Interviewer: The target is a peptidyl-prolyl cis-trans isomerase: MRNAQKGDTVLIKFTCSFDDGSEITTTGEKEPLELTIGEGKLIDCFEQSLIGMSEGQQKTIHLRPEQVVGERRPELISELPLHVLPEQDEDLEVGSRVMVKDNNGNDVKATVTRLTDQNVTIDANHPLAGEALTFDVELIEFAYFLCK

The starting design is this 82-residue minibinder: PKLILKAENGEYFTIEPVKGRYLIIHFDKDGNELARFLSTPEEVEEEFMEVIRNMSERKREIMLFALEMAERILEDEYKRQQ

Predicted starting complex, target first:
């Protein structure tokens, strides 16, 4: 009986949802997905949870926020003068996504949460900050240079 | 392979690589096709944002994350078609 290891390529079916059952993403019914474990194409902790699974095994994986993108961080919410934002193709509104500089000078995307004549409040938290996720996964089979 | 991105009100999108592009199809809750588009990897986010512009701010962010995840998952198949 073969057990999945880091570096194995497997065919899986999965559904990713919030803890309240709201689904985010799922594989098609007849469309298993090829994944190489450890490549980082999905959430790292989810990929690591595949290690040890055998063909045909089903598993429910619960990831806490720190295993996803982390908790929501209030310090990533800032009020800035409106003029410091780059020019936008469209007028800014609450909900707009903008590019700003962090304290190290790196570009980060943020969401406008409040807007006045002179100031903008931005939230640079990842959209999933503070969210736990549940994956329901089935390992369908191991891939051996599929489609050759 | 194809991934399903869940939207509001039972609606959903499918995404799959087709001949150097991503085919995205929008379905209503009963599985009827509402729209479809083919996008290059460079254009897909902008085109998808236009399709989901009327969703709530929170849901739009989640949908973009789901799209980004789907692109990463489908990257190997996309490259095989090149």
């Amino acid at each position: 009986m073969r057990n999945a290891q880091k570096g194995d390529t497997v065919l899986i079916k999965f559904t990713c949802s919030f803890d309240d059952g709201s689904e985010i993403t799922t594989t098609g019914e007849k469309e298993p997905l090829e994944l190489t474990i450890g490549e980082g194409k999905l959430i790292d902790c989810f990929e690591q949870s595949l290690i040890g699974m055998s063909e045909g095994q089903q598993k429910t994986i619960h990831l806490r926020p720190e295993q996803v993108v982390g908790e929501r961080r209030p310090e990533l919410i800032s009020e800035l003068p409106l003029h410091v934002l780059p020019e936008q193709d469209e007028d800014l509104e609450v909900g707009s996504r903008v590019m700003v500089k962090d304290n190290n000078g790196n570009d980060v995307k943020a969401t406008v949460t409040r807007l006045t004549d002179q100031n903008v409040t931005i939230d640079a938290n990842h959209p999933l900050a503070g969210e736990a996720l549940t994956f329901d996964v089935e390992l369908i089979e191991f891939a051996y240079f599929l489609c050759k | 392979p194809k991934l399903i991105l869940k939207a509001e009100n039972g609606e959903y999108f499918t995404i799959e690589p087709v001949k150097g592009r991503y085919l995205i199809i929008h379905f209503d809750k009963d599985g009827n096709e509402l729209a479809r588009f083919l996008s290059t990897p460079e254009e897909v986010e902008e085109e998808f944002m236009e399709v989901i512009r009327n969703m709530s701010e929170r849901k739009r962010e989640i949908m973009l994350f789901a799209l980004e995840m789907a692109e990463r998952i489908l990257e190997d198949e996309y490259k095989r078609q090149q």

Where do they meet?

Designer: The binder's first strand pairs with the target's strand at I24 to T26. Its second helix covers target F14, F18, L33, L42 and L128, with charged groups around the rim. All structures and outcomes here are computed predictions, and none has been checked by experiment.

Interviewer: What does the first round's swap, L64R, do?

Designer: Predicted affinity falls sharply. The leucine, in the second helix, has no stable target contact, and with arginine the binder cannot be placed reliably. Target R97 and K109 lie nearby, so charge repulsion is a plausible cause.

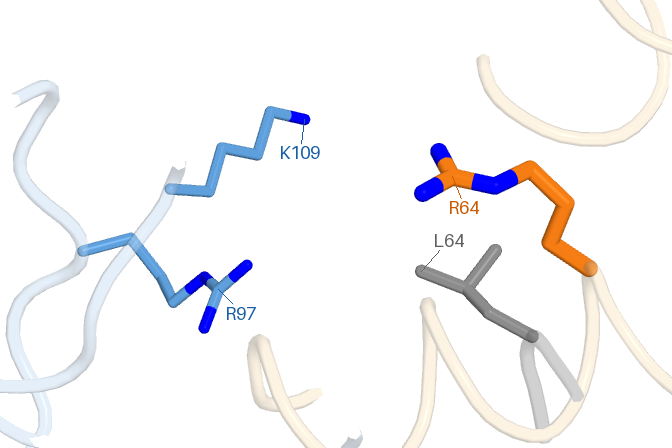
L64R near target R97 and K109, with the old side chain gray, the new one orange and target residues blue. Here and below, any dashes link polar atoms that lie close in one sampled model; some don't hold up in repeat predictions, and the text doesn't count them.

Interviewer: And E75A, farther along that helix?

Designer: Predicted affinity holds steady. Alanine gives up the salt bridge to target K41, while binder I4 and R60 gain hydrogen bonds to target T25 and V94. The bridge seems dispensable, and we keep the starting design.

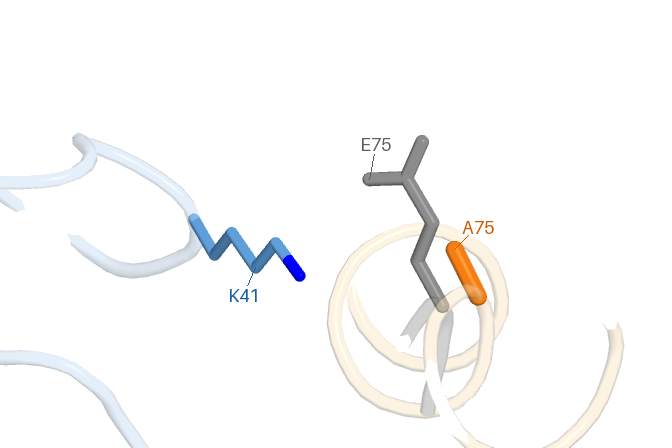
E75A beside target K41.

Interviewer: What about L3H, in the first strand?

Designer: It is predicted to impair binding severely. Leucine rests against target F14 and T27, whereas histidine leaves no trustworthy bound arrangement. A polar ring probably suits this greasy spot poorly.

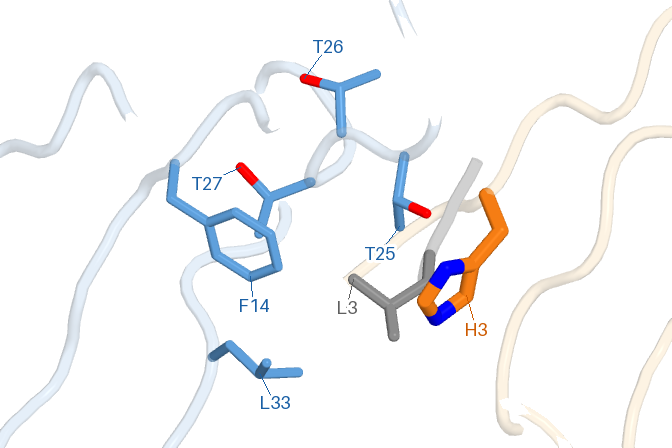
L3H, laid onto the earlier design's pose, with target F14, T25, T26, T27 and L33.

Interviewer: How does D76N fare?

Designer: Predicted binding is essentially unchanged. This helix aspartate bridges to target K41 but also sits near the negative E39; asparagine only grazes them. Losing attraction and repulsion together may cancel out. Aspartate stays.

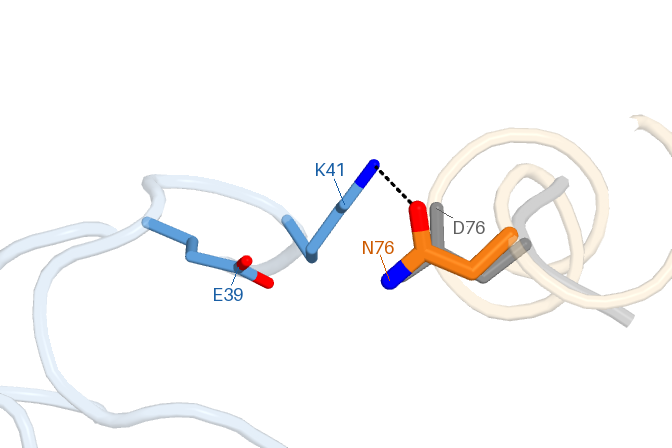
D76N with target E39 and K41.

Interviewer: Back on the strand, what does K6Y do?

Designer: Predicted affinity rises. The salt bridge to target E23 goes, but tyrosine keeps the backbone hydrogen bond to target I24 and extends its contact from E23 and I24 to T25 and T26. Binder I4 also gains a hydrogen bond to T25. Covering the strand with a broad ring seems worth more than the charge pair. This becomes the best design so far.

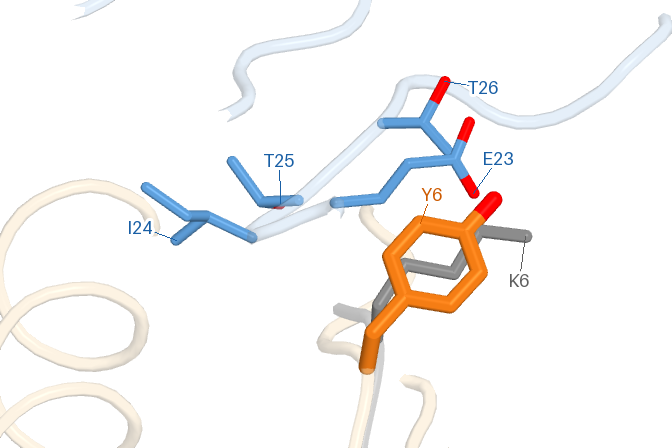
K6Y along target E23, I24, T25 and T26.

Interviewer: On that design, what about R72V in the binder's second helix?

Designer: It is predicted to impair binding. Valine sits against target K41, which arginine now only brushes, but binder M69 loses contact with target L42. Valine's branched side chain is unfavorable in helices and may disturb that neighboring fit.

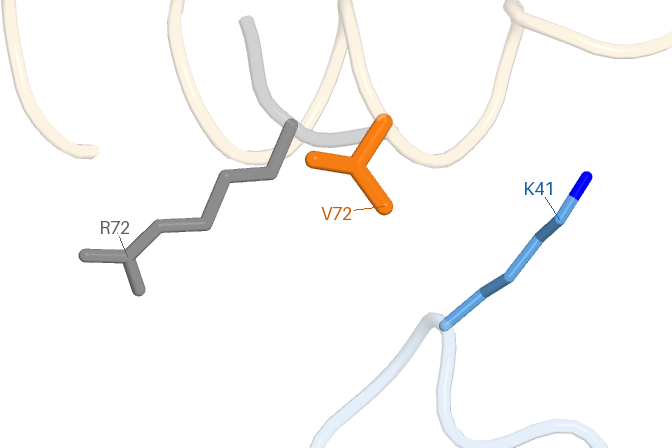
Binder swap R72V beside target K41.

Interviewer: And I4T?

Designer: Predicted affinity falls. Both residues make backbone hydrogen bonds to target T25 and T26 and lean on T26, so the contacts do not explain the drop.

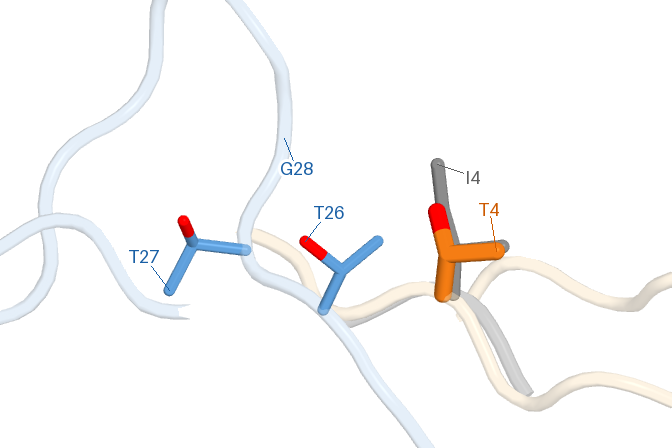
I4T near target T26, T27 and G28.

Interviewer: What happens with M69L?

Designer: Binding is predicted to weaken. From the helix, methionine reaches both target T25 and L42, while leucine touches only L42. The longer, more flexible chain apparently spans this space better.

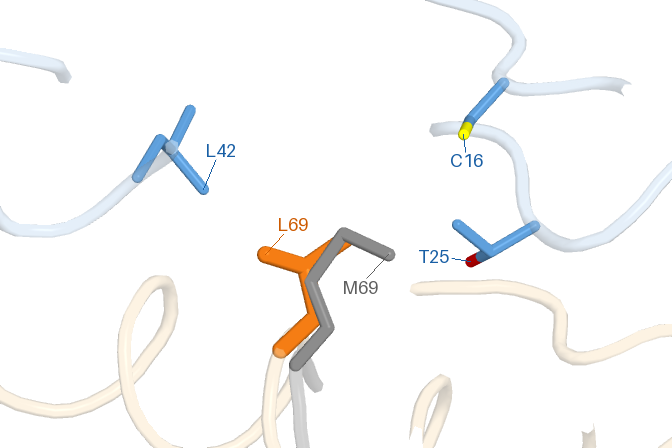
M69L with target C16, T25 and L42.

Interviewer: What comes of combining E57D, F65Y and L74Q in the helix?

Designer: Predicted affinity drops steeply, and no dependable complex emerges. Beforehand, binder F65 nestles against target H126, P127 and L128, E57 skims the surface around G95 and T111, and L74 grazes L33. Burying a new hydroxyl at 65 could be costly, but no swap can be singled out.

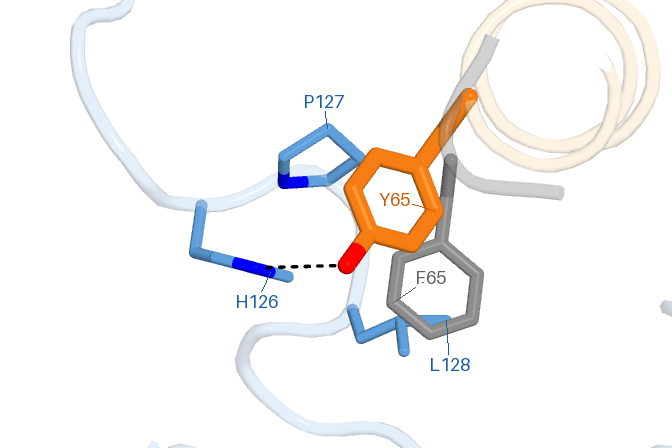
F65Y with target H126, P127 and L128.

Interviewer: What about P1F, at the binder's tip?

Designer: It is predicted to impair binding greatly. Phenylalanine presses against target E31, P32 and L33, which proline merely brushes, and its backbone bonds to E31. Binder M69 gains contact with target F14, but binder L3 loses it, and binder R80 loses its salt bridge to target E34. The bulky ring may gain its contacts by displacing more valuable ones.

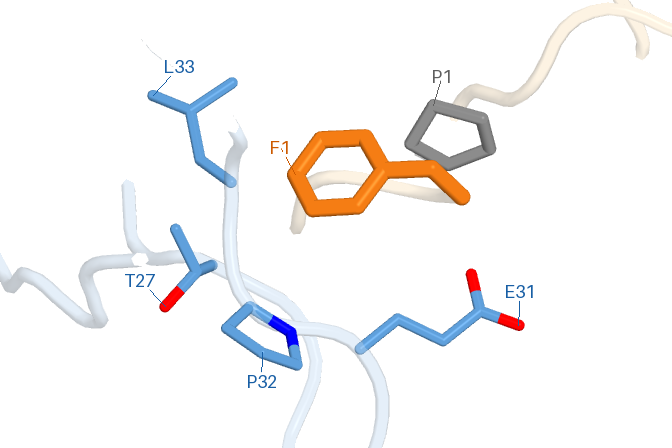
P1F with target T27, E31, P32 and L33.

Interviewer: And E57N alone?

Designer: Predicted affinity barely moves. Asparagine settles against target G95, where glutamate has only glancing contacts. The negative charge seems unnecessary, but the swap is not adopted.

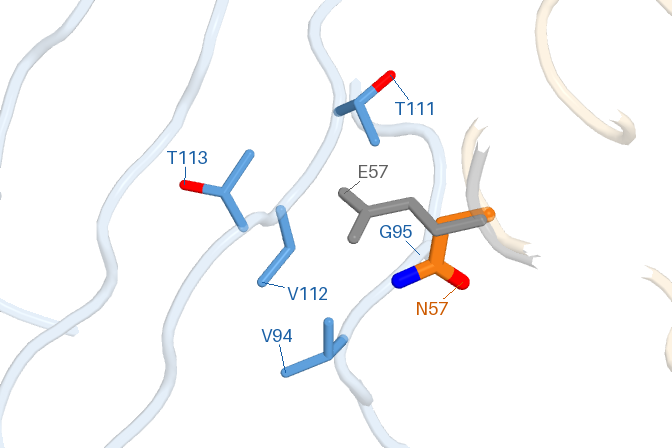
E57N near target V94, G95, T111, V112 and T113.

Interviewer: Does reversing a charge with E46K matter?

Designer: Predicted binding stays level. In the binder's first helix, neither residue makes a lasting target contact, which probably explains the indifference. Glutamate remains.

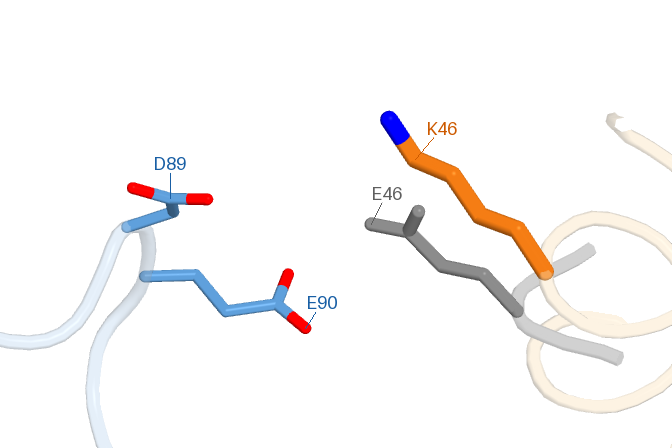
E46K with target D89 and E90.

Interviewer: What does K2M do, just ahead of the strand?

Designer: It is predicted to improve binding. Lysine only skims target T27, G28 and E31, whereas methionine makes a backbone hydrogen bond to G28. Lysine makes that bond too in the starting design, so methionine may simply favor the pairing. With Y6, it is now part of the best design so far.

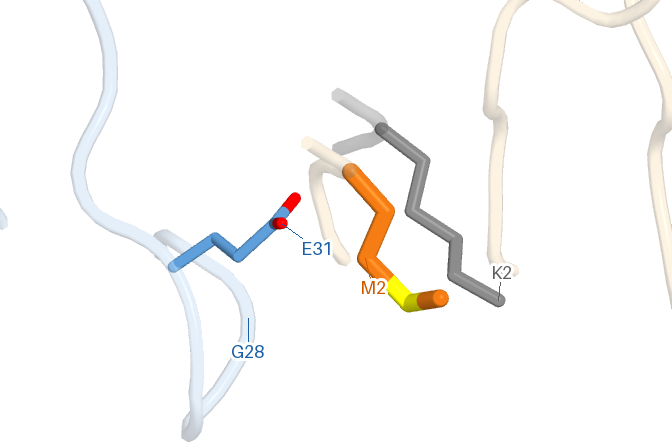
K2M beside target G28 and E31.

Interviewer: How about E57S, A66L and R72K together in the helix?

Designer: Predicted affinity rises. Leucine fills out against target I24 and T25, where alanine hardly reaches I24. Lysine keeps the contact with target K41 and adds a backbone hydrogen bond, while serine eases away from target G95 and T111. Binder I62 and I73 lose contact with target I24 and F14, respectively, and binder E46 is no longer near the like-charged target E90. Filling space at 66 is a tempting explanation, but the credit belongs to the set. All three carry forward.

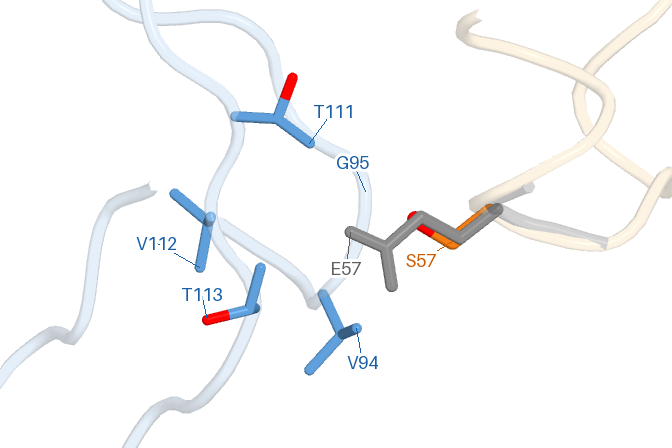
E57S near target V94, G95, T111, V112 and T113.

Interviewer: And the binder swaps E8K, I24V and I62K?

Designer: Predicted affinity is about the same. K62 keeps isoleucine's contact with target F18, reaches L128 and forms salt bridges to D20 and E131. Binder K8 newly touches D20, while position 24 stays off the interface. However, the binder shifts: its L3 trades target F14 and T27 for I24 and T26, and its M2 loses the bond to G28. Gains and losses may balance, and the set is left behind.

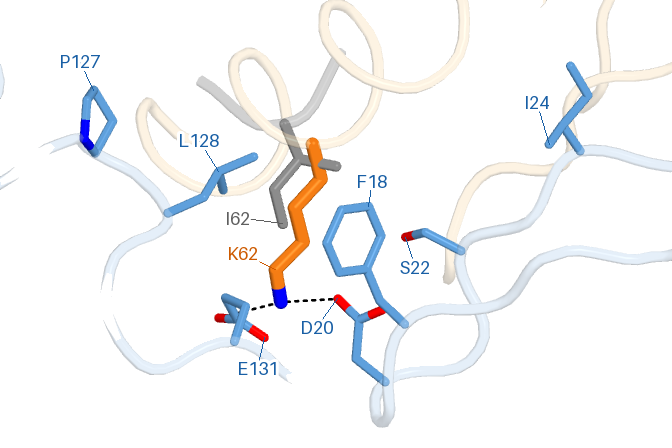
I62K with target F18, D20, S22, I24, P127, L128 and E131.

Interviewer: What does I4T do on the best design so far?

Designer: Again, it is predicted to impair binding. Its own contacts with target T25 and T26 persist, though this time binder M69 loses touch with T25. The repeated drop suggests that isoleucine's larger nonpolar surface matters even when the backbone pairing survives.

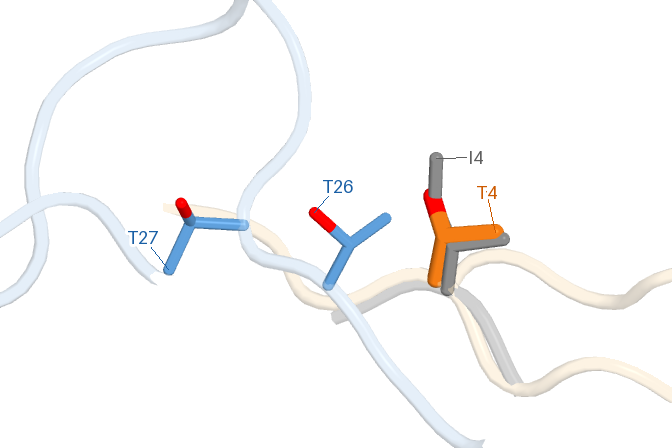
I4T beside target T26 and T27.

Interviewer: Which design comes out best overall?

Designer: The one carrying K2M, K6Y, E57S, A66L and R72K. It has a confidently modelled interface and is predicted to bind far better than the start.

Its sequence is: PMLILYAENGEYFTIEPVKGRYLIIHFDKDGNELARFLSTPEEVEEEFMEVIRNMSSRKREIMLFLLEMAEKILEDEYKRQQ

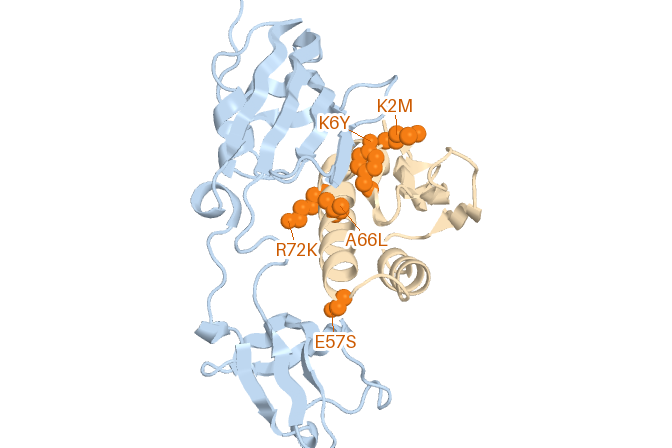
The final complex, with the target pale blue, the binder pale orange and side chains that differ from the start as orange spheres.

Interviewer: So what does this target want from a binder?

Designer: The predictions favor a strand paired along target I24 to G28, with methionine at binder position 2, leucine at 3 against target F14, isoleucine at 4 and a broad aromatic ring at 6.

Alongside it, they favor a helix with a nonpolar face: binder F65 against target H126 to L128, a long M69 spanning T25 and L42, and I73 against L33 and L42. L66 and K72 fit well, though they are supported only as a set with S57. At the rim, binder R58 pairs with target E131 and E61 bonds to T111, but neither is varied, and the charges at binder 57, 75 and 76 each look expendable.

They disfavor a bulky ring at binder position 1, polar replacements at 3 or 4, a shorter chain at 69, valine at 72, and arginine at 64 near target R97 and K109. Added contacts appear most useful when they leave the strand and the nonpolar core in place.